# Substitutions in a minibinder against a Nocardia anti-sigma factor antagonist

The target was an anti-sigma factor antagonist from Nocardia.

Target sequence: MSSESAPRALEVEVRSAEGTVVVTVHGEIDMASAPRLQSALDEALRDTPAAVVVDMSNVGFLGSAGLSVLLAASEATGSGGLRVVPSDAARRPIEVTALDRLLTVCDSVEAALAVDETQAPS

Starting binder: SPPGSLAAKAQILSLKKARASQTKDDYLIKKDLLMTLYGKFSDEERAEVDATVAVYDEKYKNQ

Here is the predicted structure of the unmutated complex.
Amino acid sequence: MSSESAPRALEVEVRSAEGTVVVTVHGEIDMASAPRLQSALDEALRDTPAAVVVDMSNVGFLGSAGLSVLLAASEATGSGGLRVVPSDAARRPIEVTALDRLLTVCDSVEAALAVDETQAPS
Amino acid sequence: SPPGSLAAKAQILSLKKARASQTKDDYLIKKDLLMTLYGKFSDEERAEVDATVAVYDEKYKNQ
């Protein structure tokens, strides 16, 4: 899988889909890389999207610097505007710090994109 | 005010309500976030954080 490596840096991709901006993150979010995530979220919020989804499903580490960036972004979007999709590694620090009470945590990007359509099957 | 200040209040409460099953690793995750946000706290919040951290640092010192 990782048979050939360039230096592994945090990779951040931003795309738009119907008023929602999806910020996809690969790698580790620590003190050194958190500014890159901050910059991507600042860009994503620039046009006041209806929501921002932070896809961290491929993130191997989420440190306190990254948690701080997510909190700042959550405040900037208001209630329900920032949605996060954590990997197993990212989920634990979010849950341990009880930030899942401040962030909208989703199990997949598909679920995160469907939050505005949150309706019971019945 | 900075978003970290609001998160700080939530984290101080989370530490004070931590019971029974909190591990050292869980505590260190919480402490790391508190210390990252520390400069954004009021003097009263910093005092409360210092007191709480002293209790839990001592609790986990021998692990």

Every structure and binding outcome here came from a prediction, and none was measured.

## Step 1: p.Gln11Ser, p.Asp26Glu, p.Asp32Ala

Compared with the starting design, the first incumbent, the binder carrying p.Gln11Ser, p.Asp26Glu and p.Asp32Ala showed a large loss of predicted affinity. In the binder's first helix, Gln11 had hydrogen-bonded to the backbone of target Thr97. In its second, Asp26 had formed a salt bridge with target Arg92, and Asp32 had grazed target Ser64. The variant could not be placed reliably. Serine may have been too short to replace glutamine, but its effect was not isolated.

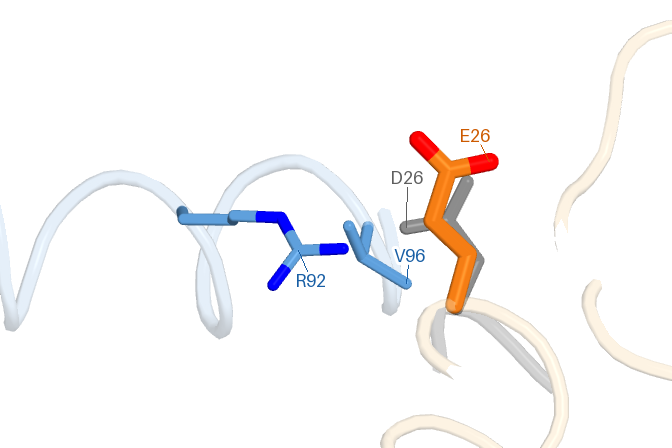
Binder p.Asp26Glu, overlaid on the earlier pose, with the old side chain gray, the new one orange, and target Arg92 and Val96 blue. These views use one predicted model apiece and draw its polar contacts as dashes; some don't hold up in repeat predictions, and the text doesn't count them.

## Step 2: p.Pro3Tyr, p.Gln11Leu, p.Leu33Ile

The predicted grip of the p.Pro3Tyr, p.Gln11Leu and p.Leu33Ile variant loosened sharply. Binder Pro3, in the opening loop, had rested on target Glu75, and Leu33, in helix 2, on target Ser64, Leu67 and Thr97. No dependable pose emerged. Leucine cannot make the side-chain hydrogen bond of binder Gln11, and isoleucine, which branches nearer the backbone, may have fitted position 33 poorly.

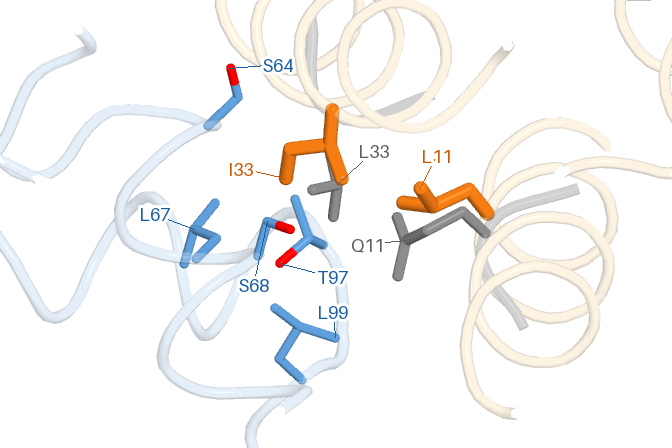
Binder p.Leu33Ile and p.Gln11Leu, overlaid on the earlier pose, with target Ser64, Leu67 and Thr97.

## Step 3: p.Ala7Val, p.Asp26Glu

Together, p.Ala7Val and p.Asp26Glu helped predicted binding, and the variant became the incumbent. In binder helix 1, Val7 lay against target Leu71, as alanine had. Binder Glu26 kept the salt bridge to target Arg92 and the contact with target Val96, while binder Asp25 gained its own bridge to that arginine. Either the larger nonpolar side chain or the second charge pairing could have explained the gain.

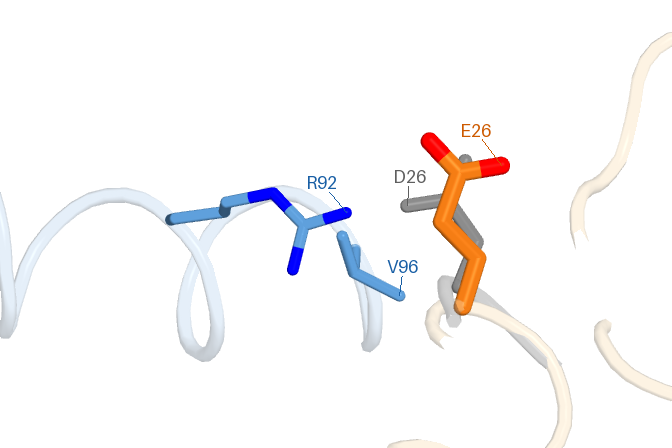
Binder p.Asp26Glu with target Arg92 and Val96.

## Step 4: p.Ser14Gln, p.Thr23Glu, p.Leu33Phe

For p.Ser14Gln, p.Thr23Glu and p.Leu33Phe, the computed call was much weaker binding than the incumbent's. Binder Gln14 reached target Ala98 from helix 1, while loop residue Glu23 made no lasting contact. Binder Phe33 kept leucine's partners and added target Ser68 and Leu71. However, binder Glu26 lost its salt bridge, Thr36 lost its hydrogen bond to target Ser64, and binder Lys17 approached the similarly charged target Arg101. The bulky ring may have added packing at the expense of polar contacts, though it was not tried alone.

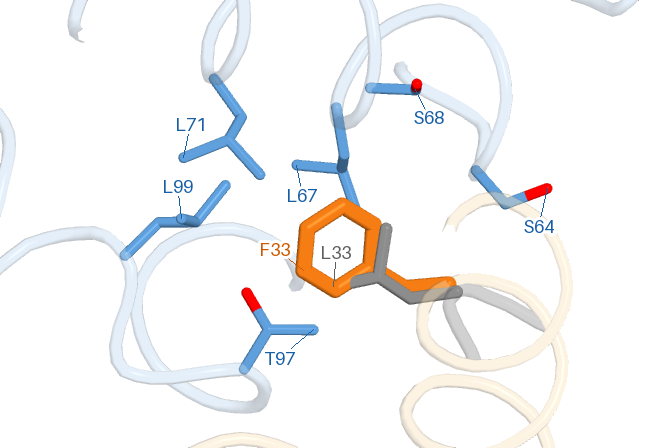
Binder p.Leu33Phe with target Leu67, Ser68, Leu71, Thr97 and Leu99.

## Step 5: p.Val7Glu, p.Asp32Asn

Relative to the incumbent, the binder with p.Val7Glu and p.Asp32Asn showed a steep drop in predicted affinity. Binder Val7 had leaned on target Leu71, and Asp32 had only brushed target Ser64. The new contacts were uncertain, but a carboxylate is costly to bury against leucine, which made position 7 a plausible cause.

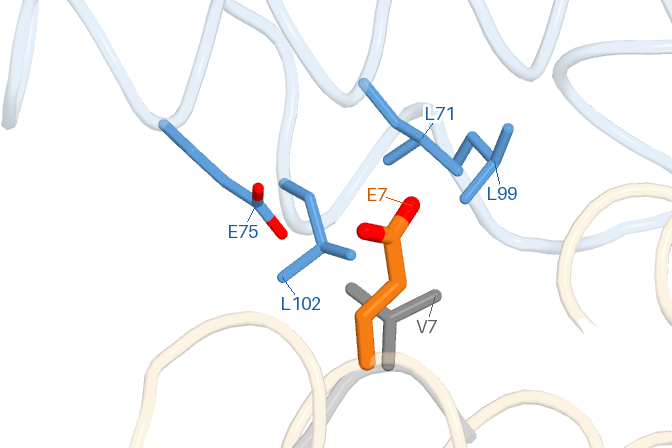
Binder p.Val7Glu, overlaid on the earlier pose, with target Leu71, Glu75, Leu99 and Leu102.

## Step 6: p.Lys16Glu, p.Lys30Asn

With p.Lys16Glu and p.Lys30Asn, the modelled grip loosened. Binder position 16, in helix 1, had no stable target contact before or after. In helix 2, Asn30 kept lysine's contact with target Val96, hydrogen-bonded to that residue's backbone and also met target Thr97. These contacts looked favorable and did not explain the loss.

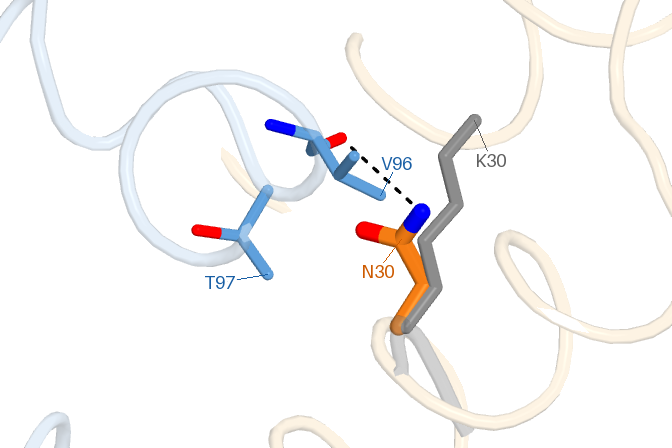
Binder p.Lys30Asn with target Val96 and Thr97.

## Step 7: p.Pro3Ser, p.Glu26Tyr, p.Leu37Ser

The combination of p.Pro3Ser, p.Glu26Tyr and p.Leu37Ser badly hurt predicted binding, leaving no convincing pose. Tyrosine lacked the charge that had paired binder Glu26 with target Arg92. The serines also removed nonpolar surface, from binder Pro3 beside target Glu75 and from binder Leu37, which had skimmed target Ser68 and Leu71. Any of these losses could have mattered.

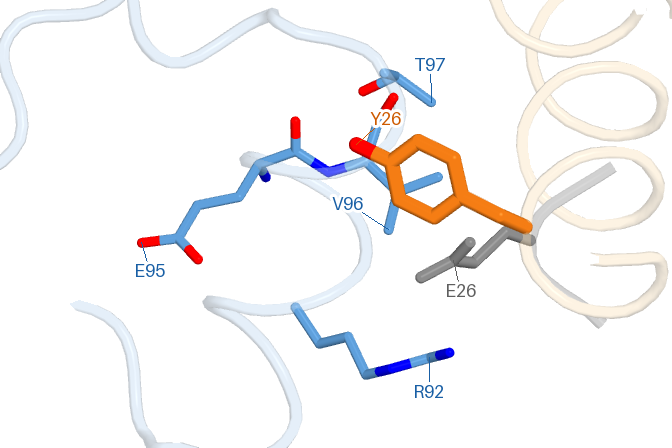
Binder p.Glu26Tyr, overlaid on the earlier pose, with target Arg92, Glu95 and Val96.

## Step 8: p.Gln22Glu, p.Lys30Asn, p.Glu44Ala

For p.Gln22Glu, p.Lys30Asn and p.Glu44Ala, the computed call was greatly improved binding, and all three were carried forward. Binder positions 22, in a loop, and 44, in helix 3, had no persistent target contact before or after, and Asn30 only brushed target Val96 and Thr97.

The whole binder shifted. Its Leu6 settled against target Ser74 and Glu75 and hydrogen-bonded to the latter through its own backbone. Meanwhile, binder Val7 left target Leu71, binder Gln11 lost its hydrogen bond, and binder Glu26 lost its salt bridge. The new pose may have underlain the gain, but Asn30 had also been part of the loss in step 6 and could not be credited alone.

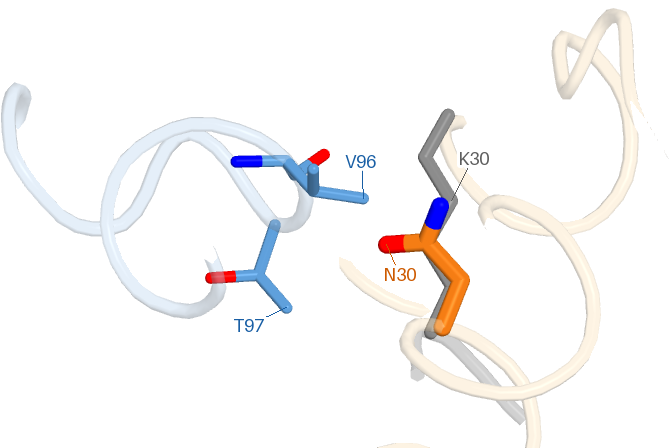
Binder p.Lys30Asn beside target Val96 and Thr97.

## Step 9: p.Val7Glu, p.Leu37Asp

Against the new incumbent, the binder carrying p.Val7Glu and p.Leu37Asp lost much of its predicted affinity. Binder Val7 had lightly touched target Glu75, and binder Leu37 target Ser68. The variant found no reliable pose. Repulsion from target Glu75, or the cost of drawing new charges out of water, may have made even these marginal positions sensitive to acids.

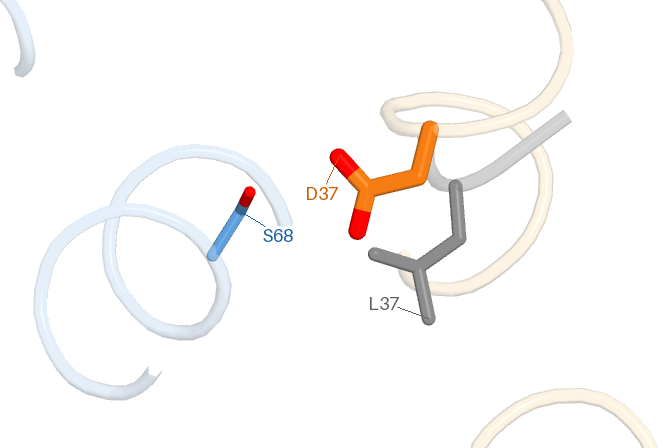
Binder p.Leu37Asp, overlaid on the earlier pose, with target Ser68.

## Step 10: p.Ser5His, p.Ile29Tyr

The expected grip of the p.Ser5His and p.Ile29Tyr variant loosened greatly, and its placement was uncertain. The binder's loop residue Ser5 had hardly reached target Glu75, whereas its Ile29, in helix 2, had nestled against target Pro93 and Val96. That nonpolar patch may have been unable to take a large ring with a polar tip, although the histidine could also have contributed.

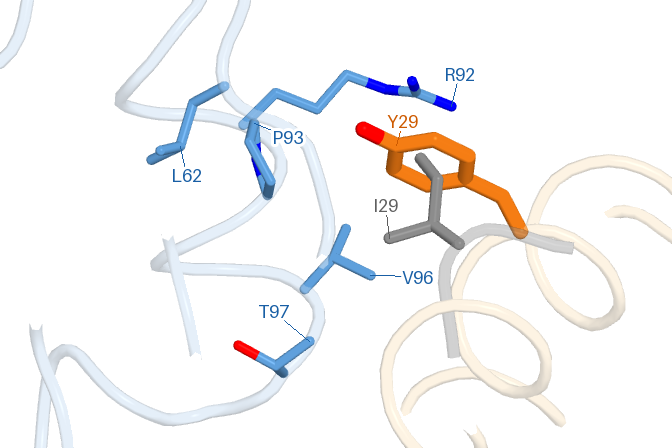
Binder p.Ile29Tyr with target Arg92, Pro93 and Val96.

## Step 11: p.Lys9Tyr, p.Lys17Val, p.Asp32Leu

Together, p.Lys9Tyr, p.Lys17Val and p.Asp32Leu severely hurt modelled binding. Binder Lys9 had lain against target Leu102, and binder Lys17 against target Thr97 and Ala98, near Arg101. The backbone of binder Asp32 had hydrogen-bonded to target Ser64. Removing a positive charge near the arginine did not rescue this combination, and without a trustworthy pose the cause stayed open.

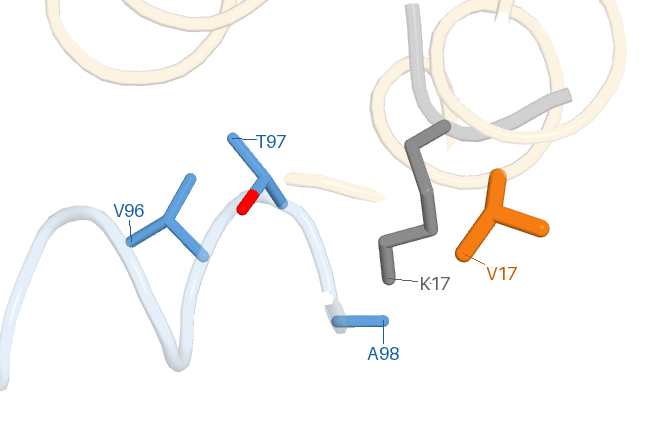
Binder p.Lys17Val, overlaid on the earlier pose, with target Val96, Thr97 and Ala98.

## Step 12: p.Ser5Tyr, p.Asp32Ala, p.Thr36Gln

For p.Ser5Tyr, p.Asp32Ala and p.Thr36Gln, the prediction was far weaker binding than the incumbent's, with no settled pose. Binder Thr36 and the backbone of binder Asp32 had both hydrogen-bonded to target Ser64. The longer glutamine may have overshot that partner, though the alanine or the added bulk near target Glu75 could have mattered too.

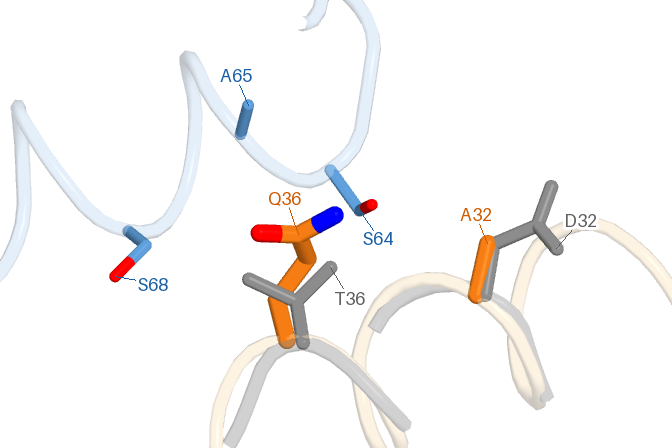
Binder p.Thr36Gln and p.Asp32Ala, overlaid on the earlier pose, with target Ser64, Ala65 and Ser68.

## Step 13: p.Ile12Val, p.Asn30Gln, p.Asp32Ala

Compared with the incumbent, the binder bearing p.Ile12Val, p.Asn30Gln and p.Asp32Ala showed a large fall in computed affinity. Binder Ile12 had made no steady contact, and Asn30 only light ones with target Val96 and Thr97. Alanine could in principle have kept the backbone bond at binder position 32. The old contacts therefore offered little explanation, and new ones could not be assigned.

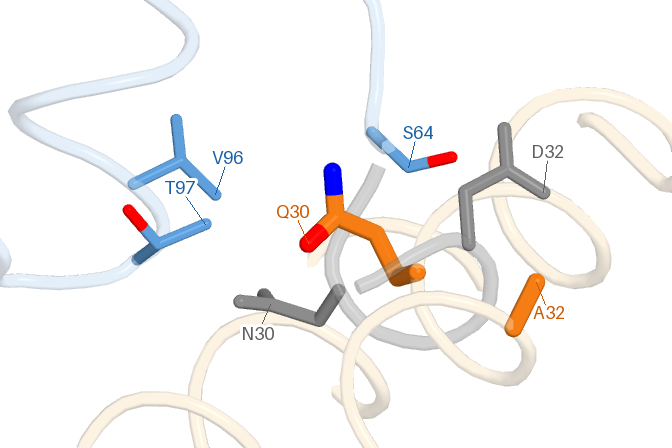
Binder p.Asn30Gln and p.Asp32Ala with target Ser64, Val96 and Thr97.

## Step 14: p.Ile29Val, p.Asp32Ser

The predicted grip of the p.Ile29Val and p.Asp32Ser variant slackened drastically, and no clear pose remained. Valine, one carbon smaller than isoleucine, may have covered target Pro93 and Val96 less fully. Alternatively, losing the binder's aspartate may have disturbed the seating of helix 2 beside target Ser64.

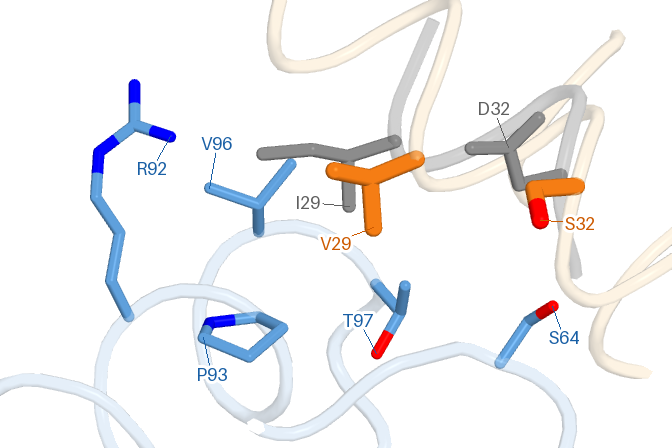
Binder p.Ile29Val and p.Asp32Ser with target Ser64, Pro93 and Val96.

## Step 15: p.Leu6His, p.Asp32Leu, p.Leu33Phe

The substitutions p.Leu6His, p.Asp32Leu and p.Leu33Phe greatly hurt predicted binding. Binder His6 gave up leucine's contacts with target Ser74, Glu75 and Leu102, and binder Leu32 merely grazed target Ser64. Binder Phe33 spread over target Leu67, Ser68, Leu71 and Thr97 but left Leu99.

The pose shifted, restoring older contacts such as the salt bridge of binder Glu26, while binder Lys9 and Leu13 came off target Leu102. As in step 4, broader packing by phenylalanine accompanied losses elsewhere, suggesting that the ring was too large.

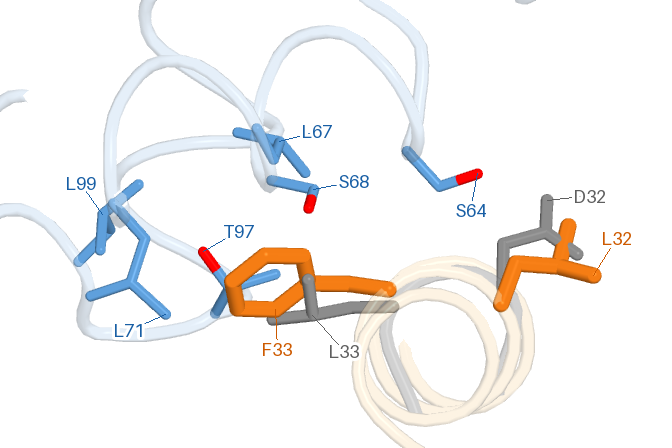
Binder p.Leu33Phe and p.Asp32Leu with target Ser64, Leu67, Leu71 and Thr97.

## Step 16: p.Ile12Val, p.Lys16Glu, p.Lys17Ser

For p.Ile12Val, p.Lys16Glu and p.Lys17Ser, the computed call was improved binding, and the variant became the incumbent. Binder positions 12 and 16 still made no lasting target contact. Binder Ser17 only skimmed target Val96, Thr97 and Ala98, but unlike lysine it put no positive charge near target Arg101. Relief of that repulsion may have outweighed the lost packing. This was not isolated, and valine had removed the same charge in step 11, where the accompanying substitutions may have masked any benefit.

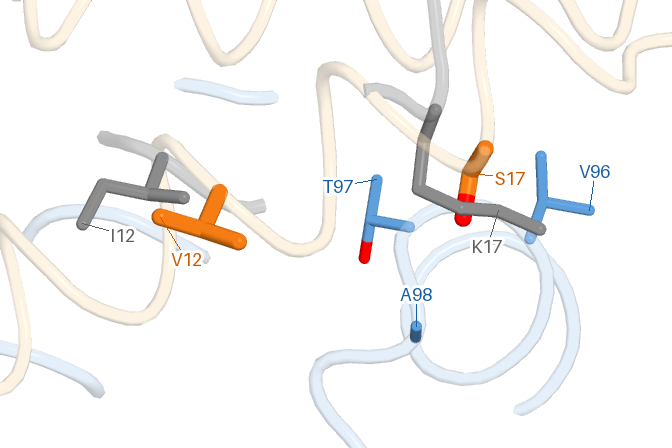
Binder p.Lys17Ser and p.Ile12Val with target Val96, Thr97 and Ala98.

## Step 17: p.Leu6Phe, p.Asp32Tyr, p.Leu33Pro

Relative to the incumbent, the binder carrying p.Leu6Phe, p.Asp32Tyr and p.Leu33Pro showed a large loss of predicted affinity and could not be positioned with confidence. Binder Leu33 had sat against target Leu67, Thr97 and Leu99. Proline probably sacrificed that packing and distorted helix 2, since it lacks a backbone amide hydrogen. The two new rings may also have crowded target Glu75 and Ser64.

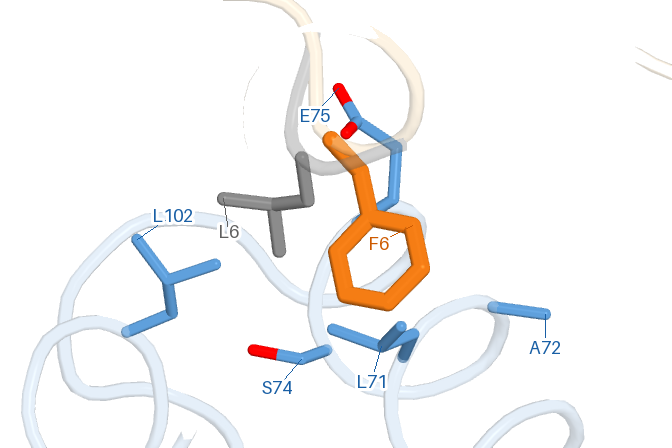
Binder p.Leu6Phe, overlaid on the earlier pose, with target Ser74, Glu75 and Leu102.

## The retained substitutions

The best design came from step 16 and was predicted to bind far better than the start, with a confidently modelled interface. It carried p.Ala7Val, p.Ile12Val, p.Lys16Glu, p.Lys17Ser, p.Gln22Glu, p.Asp26Glu, p.Lys30Asn and p.Glu44Ala.

Final binder: SPPGSLVAKAQVLSLESARASETKDEYLINKDLLMTLYGKFSDAERAEVDATVAVYDEKYKNQ

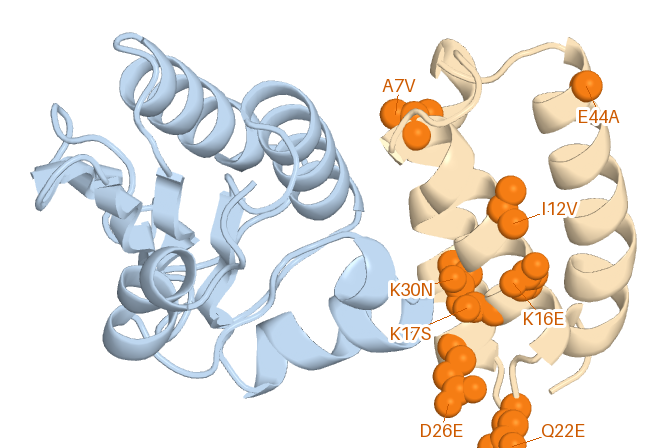
The whole final complex, with the target pale blue, the binder pale orange, and side chains that differ from the start as orange spheres.

## What the predictions favored

The predictions favored medium-sized aliphatic side chains at the heart of the interface. In binder helix 2, Ile29 covered target Pro93 and Val96; Leu33 met target Leu67, Thr97 and Leu99; and Leu37 met target Ser68. In binder helix 1, Leu6 rested on target Ser74 and Glu75; Leu13 on target Ala98, Arg101 and Leu102; and the long chain of Lys9 on target Leu102.

Around this core, they favored an acid at binder position 25 to pair with target Arg92, with binder Glu26 lying against target Val96. Short polar side chains suited the hydrogen-bonding sites: binder Asn30 bonded to the backbone of target Val96, and binder Thr36 to target Ser64. Binder Asp32 bonded to that serine through its backbone, yet every variant replacing it fared far worse. A small neutral residue appeared to suit binder position 17, where lysine had approached target Arg101.

The predictions disfavored binders with aromatic rings at 6, 29 or 33, acids at 7 or 37, or proline in helix 2. Because every step combined substitutions, these preferences remained inferences rather than isolated effects.